The target is DNA damage-inducible protein I from Enterobacterales.

Target sequence: MRVEVTIDKTKPPPSGAIEALTIELSKRVNRQFPDAVIQVRYASANGLSVLRGRKTDRDLIEEIRQETWESADEWFSTE

Starting antibody Fv, with heavy (HC) and light (LC) chains each numbered sequentially: VH: QVQLVQSGAEVKKPGASVKVSCKAFGYNALVPRIHWVRQAPGQGLEWVGWIRMASGDTNYAQKFQGRVTMTRDTSISTAYMELSRLRSDDTAVYYCARLRDGVWGLSIWGQGTMVTVSS VL: DIQMTQSPSSVSASVGDRVTIACRASESVGHELNWYQQRPGKAPQLLIYAANNLESGVPSRFSGSGSGTDFTLTINSLQPEDFATYYCQQLNSKSATFGGGTKLEIK

This is the structural model for those sequences.
Amino acid sequence: MRVEVTIDKTKPPPSGAIEALTIELSKRVNRQFPDAVIQVRYASANGLSVLRGRKTDRDLIEEIRQETWESADEWFSTE
Amino acid sequence: QVQLVQSGAEVKKPGASVKVSCKAFGYNALVPRIHWVRQAPGQGLEWVGWIRMASGDTNYAQKFQGRVTMTRDTSISTAYMELSRLRSDDTAVYYCARLRDGVWGLSIWGQGTMVTVSS
Amino acid sequence: DIQMTQSPSSVSASVGDRVTIACRASESVGHELNWYQQRPGKAPQLLIYAANNLESGVPSRFSGSGSGTDFTLTINSLQPEDFATYYCQQLNSKSATFGGGTKLEIK
């Protein structure tokens, strides 16, 4: 299973946030999908792509992605 | 486009309970969390708590701990807030609200539900 | 719980004026500070999230600044529709806390 998350490049997060998000999202997704490979990159829009997964898997990963966004204070700190 | 529609106004006596509903409409209705916010007449906004729609997990403001219960029914995309042992100072408009993708603030609000507690 | 202190509680201003509203948190909240506008009889509307990001459709005369414990909302060149109550809000993965509000009045 491959999971790609895209971040709108016109509204970049703070320095280091992409690396931190990749680590945290991988941790949360791997709890249920141990062999999933997670990639986070810039693109023209925010998005989610799941390859070699079921529809229910995609829905669950979308929930994990949204919750990860809503809990940024747990995994990322700006100074 | 997500929309939140709340149940109608309620009139209650002190000591009673009230249960307000909040139904989500639109694409991606499975939202991680629904927040509840109240506003007494002429007063400021007061956060009550949130419920995570997927798990049913909740977190309540300390002031409401022990009197508020939040539940959901995922089959109809509906969240509920129940407030017990009502007092006259619980008279307020109760809002449900949520975040939208990419926005770290409460950007989608229900229309509000007026709850009046009078003897 | 985090305490949010807003000042002033009210301000009188004229169309065309520049207004600033302050918000202070009892402990550092990083950039996790939002601003809302509420007109009488309406639900609050998000103006600014994460200290300085304008919500879609919000006029550029609104701006936010600050980090940590001290934040400001600035409205440049007030318009008639800007006379409303403004709230700051801390929001994180655990909880949210609103400030007490600032009522912006004509004159």
């Amino acid at each position: 299973m491959r999971v790609e998350v895209t971040i709108d490049k016109t509204k970049p997060p703070p320095s280091g946030a992409i690396e931190a998000l990749t680590i945290e999202l991988s941790k949360r997704v791997n709890r249920q999908f141990p062999d999933a490979v997670i990639q986070v990159r810039y693109a023209s829009a925010n998005g989610l792509s799941v390859l070699r997964g079921r529809k229910t898997d995609r829905d669950l990963i979308e929930e994990i992605r949204q919750e990860t966004w809503e809990s940024a204070d747990e995994w990322f700190s700006t100074e | 486009q997500v929309q939140l529609v709340q149940s109608g106004a309620e009139v209650k006596k002190p000591g009673a309970s009230v249960k307000v509903s909040c139904k989500a409409f639109g694409y991606n209705a499975l939202v991680p969390r629904i927040h509840w916010v109240r506003q007494a007449p002429g007063q400021g906004l007061e956060w009550v708590g949130w419920i995570r729609m997927a798990s049913g997990d909740t977190n309540y403001a300390q002031k409401f701990q022990g009197r508020v219960t939040m539940t959901r029914d995922t089959s109809i995309s509906t969240a509920y807030m129940e407030l017990s042992r009502l007092r006259s100072d619980d008279t307020a408009v109760y809002y449900c609200a949520r975040l939208r993708d990419g926005v770290w603030g409460l950007s989608i609000w229900g229309q509000g539900t007026m709850v009046t507690v009078s003897s | 719980d985090i305490q949010m202190t807003q000042s002033p509680s009210s301000v009188s201003a004229s169309v065309g004026d520049r207004v600033t509203i302050a918000c202070r948190a009892s402990e550092s909240v990083g950039h996790e500070l939002n601003w809302y506008q509420q007109r009488p009889g309406k639900a609050p509307q998000l103006l600014i999230y994460a200290a300085n990001n304008l919500e879609s459709g919000v006029p550029s005369r609104f701006s936010g600044s600050g980090s940590g414990t001290d934040f400001t909302l600035t409205i440049n060149s007030l318009q008639p529709e800007d006379f409303a109550t403004y709230y700051c809000q801390q929001l994180n993965s655990k909880s949210a806390t609103f400030g007490g509000g600032t009522k912006l009045e004509i004159k």

All structures and binding effects described here are inferred by computation rather than observed.

## Step 1: HC 32 and LC 93

The first variant has arginine in place of HC Pro32, which rests against target Gln66 and Glu70, and glutamine in place of LC Ser93, which touches target Ser71 and hydrogen-bonds to Asp73 and Glu74. Adding this pair is predicted to make binding much weaker. The variant cannot be placed reliably on the target, so neither substitution can be singled out. The starting design remains the incumbent, the best design so far.

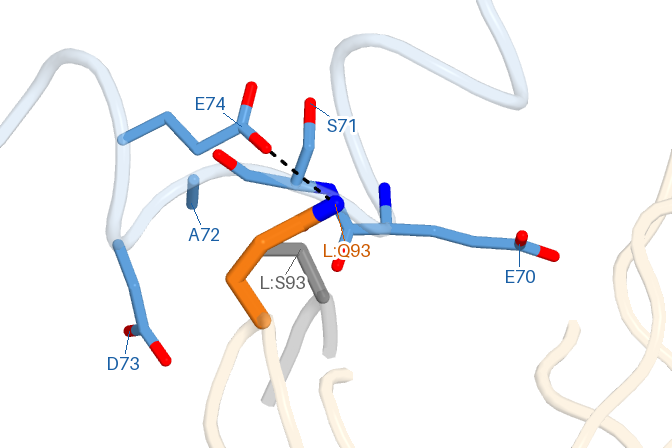
Glutamine in place of LC Ser93 near target Ser71, Asp73 and Glu74, with the old side chain gray, the new one orange and target residues blue. Only one of the repeated predictions is pictured each time, with dashes for its possible hydrogen bonds; the text goes by what most predictions agree on, which may be fewer bonds.

## Step 2: LC 93

Glycine in place of LC Ser93 removes the hydroxyl that bonds to target Asp73 and Glu74. Put simply, this binder is expected to stick less tightly than the incumbent. Its binding geometry is uncertain, but a small hydrogen-bond donor plausibly suits these acidic residues.

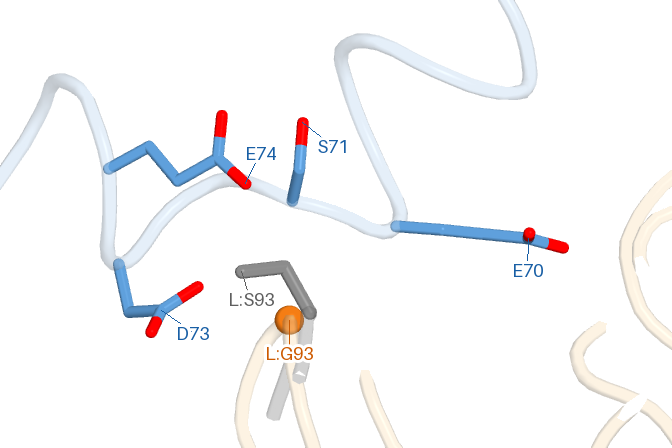
Glycine in place of LC Ser93, near target Ser71, Asp73 and Glu74.

## Step 3: LC 92

Next comes histidine in place of LC Asn92, which lies against target Asp73. The substitution is a predicted loss for binding, and asparagine stays. The ring may fit poorly here, although there is no dependable model of the complex to confirm this.

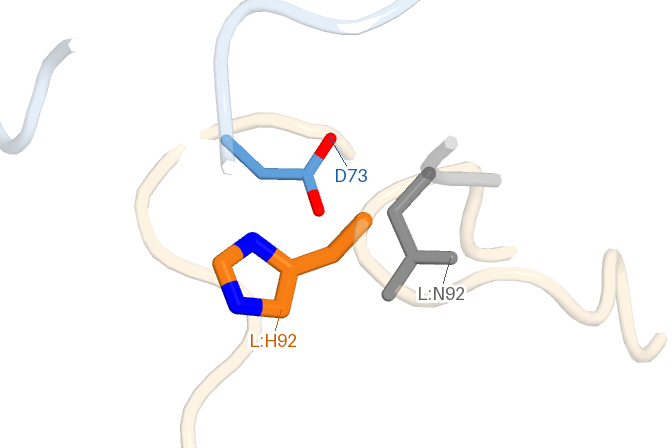
Histidine in place of LC Asn92 beside target Asp73, with the variant laid onto the earlier design's pose.

## Step 4: HC 101

Phenylalanine in place of HC Asp101 replaces a residue that forms a salt bridge with target Arg65. Incorporating it is predicted to boost affinity, and the variant becomes the incumbent.

The new residue nestles among target Val5, Ile7, Asn46, Arg65 and Trp69. Its loop, the third HC binding loop, also gains backbone hydrogen bonds to target Gln66 and Trp69, while HC Trp104 reaches target Glu70. Burying a ring in this largely nonpolar pocket is probably worth more than the salt bridge.

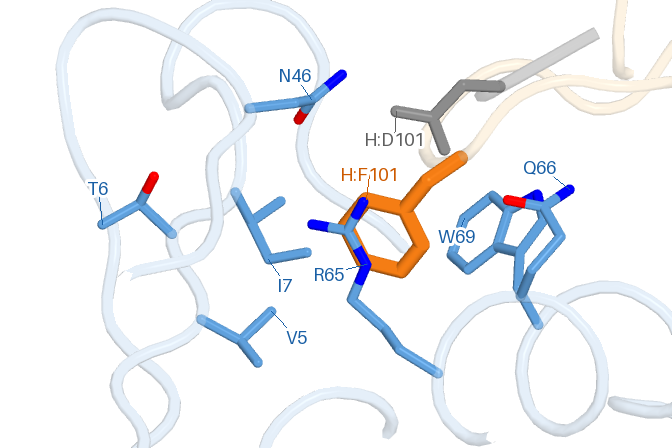
Phenylalanine in place of HC Asp101, among target Val5, Ile7, Asn46, Arg65 and Trp69.

## Step 5: HC 103

This step puts tryptophan in place of HC Val103, whose backbone hydrogen-bonds to target Trp69. As long as it is included, the binder is expected to underperform the incumbent.

The tryptophan covers target Pro13, Pro14, Trp69, Ala72, Trp75 and Phe76, but the binder shifts. HC Phe101 loses target Val5 and Ile7, and HC Arg100 approaches the similarly charged target Lys11. The added packing seems to cost more elsewhere than it earns.

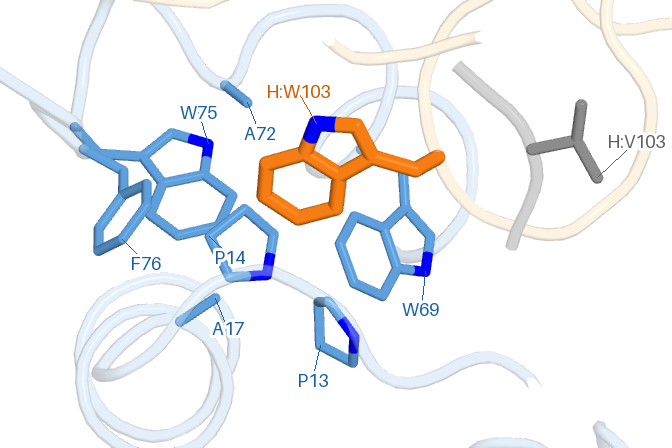
Tryptophan in place of HC Val103 near target Pro14, Trp69, Trp75 and Phe76, with the old binder laid onto the new pose.

## Step 6: HC 101 and 103

Aspartate in place of the pocket-filling HC Phe101 is combined with phenylalanine in place of HC Val103, the backbone partner of target Trp69. Adding both should, by the prediction, make binding weaker.

In a shifted complex, HC Asp101 regains its salt bridge to target Arg65 without filling the pocket, and HC Phe103 only grazes target Lys11. Step 4 suggests that losing the ring at HC 101 accounts for at least part of the decline.

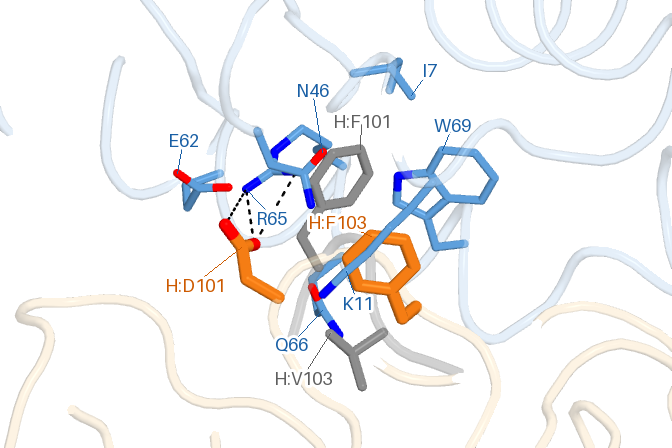
Aspartate in place of HC Phe101 and phenylalanine in place of HC Val103, near target Lys11, Asn46, Arg65 and Trp69.

## Step 7: HC 99

Serine in place of HC Leu99 shortens a residue that leans on target Glu70 and bonds through its backbone to Gln66. Put simply, the modelled binder sticks about as tightly as before, so the incumbent keeps leucine. Serine hydrogen-bonds to target Glu70, perhaps offsetting the lost packing.

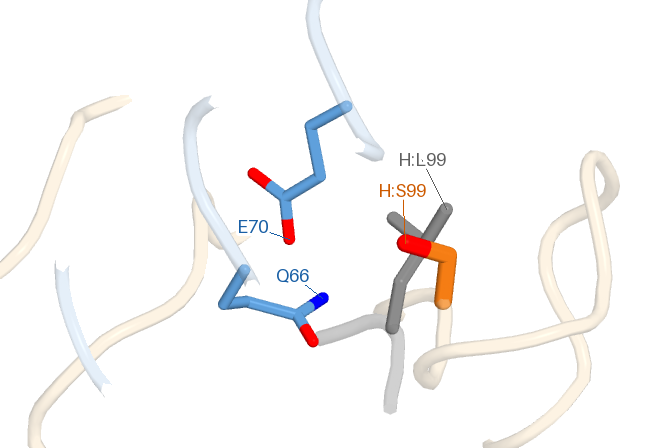
Serine in place of HC Leu99, beside target Gln66 and Glu70.

## Step 8: HC 101 and 103 again

Serine in place of HC Phe101 and alanine in place of HC Val103 shrink both the pocket residue and the backbone partner of target Trp69. The pair is a computed loss for binding.

HC Ala103 preserves the backbone bond, whereas HC Ser101 offers only a hydrogen bond to target Arg65. The vacated pocket is the likelier cause, although the substitutions are not tested separately.

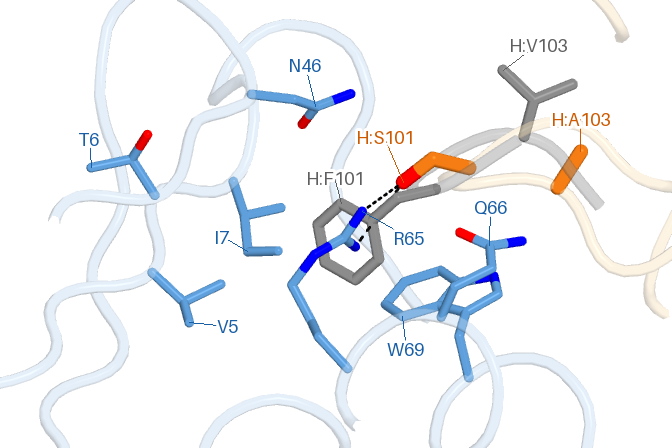
Serine in place of HC Phe101 and alanine in place of HC Val103, near target Val5, Ile7, Arg65 and Trp69.

## Step 9: HC 101 and 104

Proline in place of HC Phe101 changes the pocket residue again, now with phenylalanine in place of HC Trp104, which contacts target Trp69 and Glu70. Incorporating both is expected to reduce affinity.

Proline merely brushes target Arg65 and Gln66, and HC Phe104 retains only target Trp69. The backbone bonds from HC Leu99 and Val103 disappear too, suggesting a loop that is less well seated.

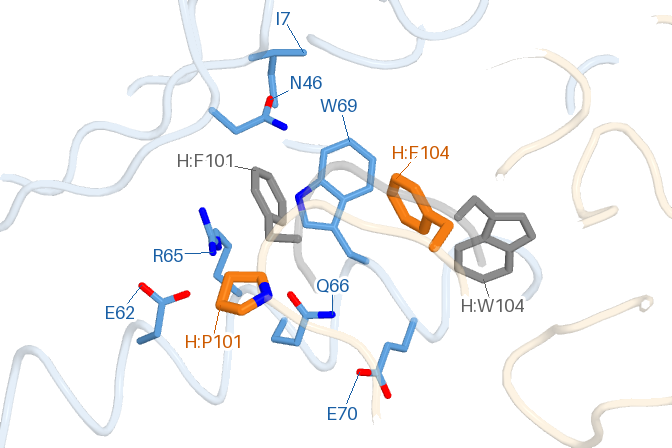
Proline in place of HC Phe101 and phenylalanine in place of HC Trp104, near target Arg65, Gln66, Trp69 and Glu70.

## Step 10: LC 30 and 31

Asparagine in place of LC Gly30 and isoleucine in place of LC His31 alter positions that have no persistent contact with the target. As long as both are included, the binder is predicted to outbind the incumbent, and they are carried forward.

LC Asn30 hydrogen-bonds to target Thr78 and touches Glu79, while LC Ile31 sits against target Thr78. Together they appear to secure the target's C-terminal tail, though their separate shares are unknown.

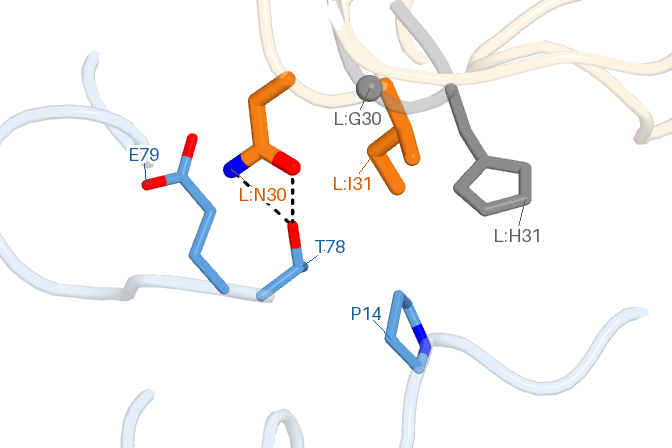
Asparagine in place of LC Gly30 and isoleucine in place of LC His31, near target Pro14, Thr78 and Glu79.

## Step 11: HC 100

Glutamate in place of HC Arg100 reverses the charge of a residue that only skims target Gln66 and Trp69. The substitution is a large predicted gain for binding and joins the incumbent.

Glutamate makes just as little contact, so direct interactions do not explain the result. Elsewhere, HC Trp104 gains a hydrogen bond to the backbone of target Trp69, and LC Tyr49 and Glu55 engage target Lys11, although LC Ser93 loses its bond to target Glu74. Removing a positive charge may let that lysine settle against the binder.

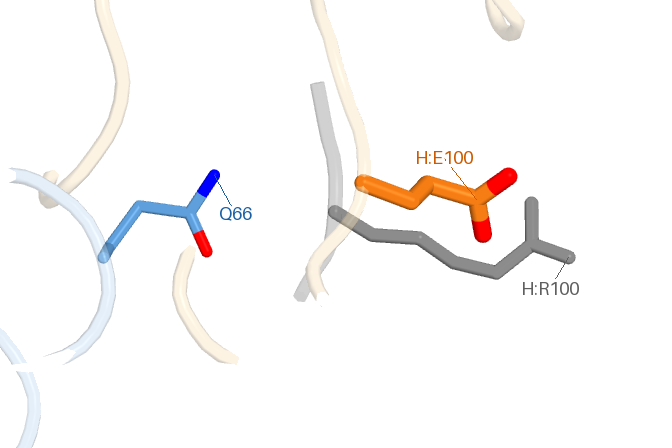
Glutamate in place of HC Arg100, beside target Gln66.

## Step 12: HC 32 and 52

Glycine in place of HC Pro32, now resting on target Gln66, accompanies lysine in place of HC Arg52, which forms a salt bridge with target Glu67. Adding the pair is computed to make binding tighter, and this variant becomes the incumbent.

Lysine keeps the salt bridge and glycine makes little contact. HC Val31 now meets target Glu62, while some contacts lapse, including that of LC Tyr49 with target Lys11. Removing proline may let the loop adjust, but the contacts offer no clear explanation and neither substitution can be credited alone.

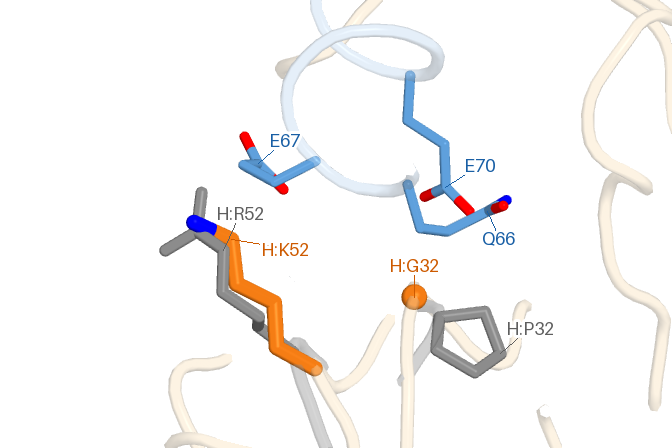
Glycine in place of HC Pro32 and lysine in place of HC Arg52, near target Gln66, Glu67 and Glu70.

## Step 13: LC 32

Phenylalanine in place of LC Glu32 removes an acid that hydrogen-bonds to the backbone of target Asp73 while lying near its negative charge. Put simply, the binder is expected to stick much as before, and the incumbent stands.

The ring lies against target Ala72 and Asp73, and LC Ile31 reaches target Phe76. New packing and relief from repulsion may roughly balance the lost hydrogen bond.

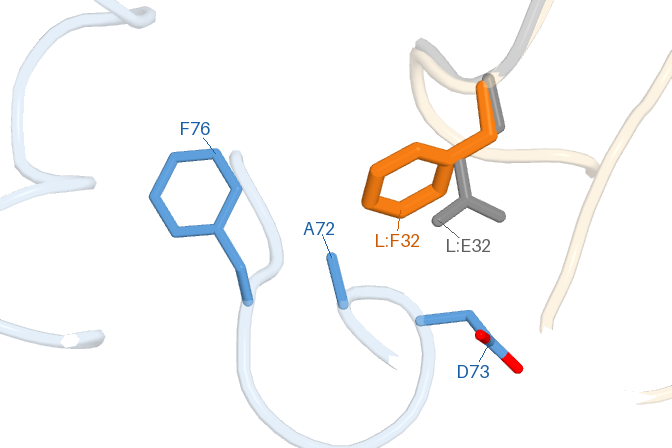
Phenylalanine in place of LC Glu32, near target Ala72, Asp73 and Phe76.

## Step 14: HC 102 and 104

Tryptophan in place of HC Gly102, which hardly reaches target Asn46 and Trp69, comes with leucine in place of HC Trp104, which by now covers target Pro14, Trp69, Ala72, Trp75 and Phe76. The combination is a modelled loss for binding.

HC Trp102 makes broad contact, including with target Ile7, Ala17, Ile18 and Leu21. HC Leu104, however, touches only target Trp69 and loses the hydrogen bond to its backbone. The new tryptophan apparently cannot make up for the old one, though it may also carry a cost of its own.

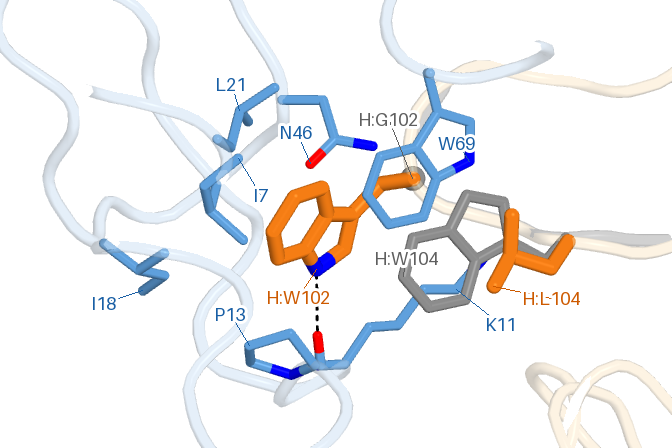
Tryptophan in place of HC Gly102 and leucine in place of HC Trp104, near target Ile7, Ile18, Leu21 and Trp69.

## Step 15: LC 55

Aspartate in place of LC Glu55 shortens the salt-bridge partner of target Lys11. With it included, the binder is predicted to track the incumbent closely, so glutamate stays.

Aspartate scarcely reaches the lysine, while HC Phe101 picks up target Leu21. Either the bridge contributes little or the added packing compensates.

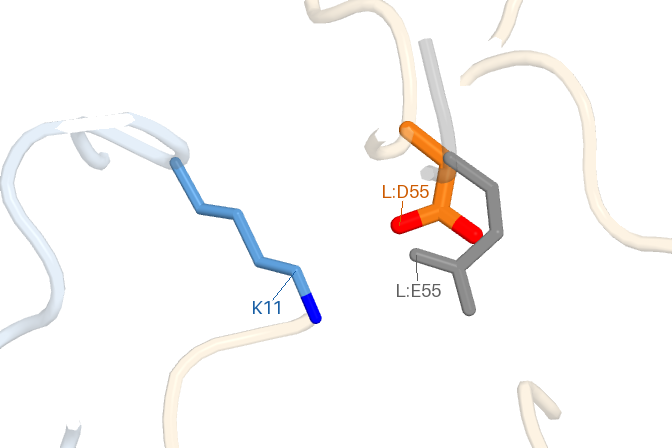
Aspartate in place of LC Glu55, beside target Lys11.

## The resulting design

The best design overall is the incumbent from step 12, which is predicted to bind far better than the start. It carries HC Gly32, Lys52, Glu100 and Phe101, with LC Asn30 and Ile31.

Final sequence: VH: QVQLVQSGAEVKKPGASVKVSCKAFGYNALVGRIHWVRQAPGQGLEWVGWIKMASGDTNYAQKFQGRVTMTRDTSISTAYMELSRLRSDDTAVYYCARLEFGVWGLSIWGQGTMVTVSS VL: DIQMTQSPSSVSASVGDRVTIACRASESVNIELNWYQQRPGKAPQLLIYAANNLESGVPSRFSGSGSGTDFTLTINSLQPEDFATYYCQQLNSKSATFGGGTKLEIK

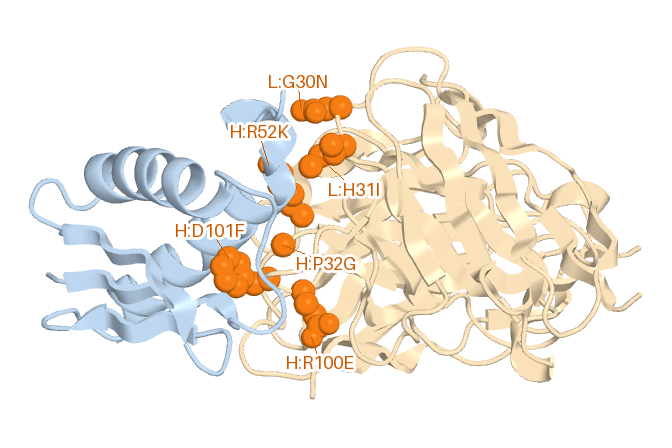
The whole final complex, with the target pale blue, the binder pale orange and side chains that differ from the start as orange spheres.

The predictions favor an interface built on aromatic side chains around target Trp69. Phenylalanine at HC 101 fills the pocket by target Val5 and Ile7, and tryptophan at HC 104 covers the patch formed by target Pro14, Ala72, Trp75 and Phe76. In the same loop, valine is preferred to tryptophan at HC 103, and glutamate is strongly preferred to arginine at HC 100.

Around this core, the favored design meets target Glu67 and Glu70 with basic residues, HC Arg33 and Lys52, the latter introduced together with HC Gly32. It keeps compact polar residues, LC Asn92 and Ser93, at target Asp73, and holds the tail around target Thr78 with the polar and nonpolar pair LC Asn30 and Ile31. HC 99, LC 32 and LC 55 each tolerate the one alternative tried.

The predictions disfavor variants that give up either aromatic anchor, put a bulky ring at HC 103, or disturb LC 92 and 93. Additional contacts are no guarantee of tighter predicted binding when they come at the expense of an anchor.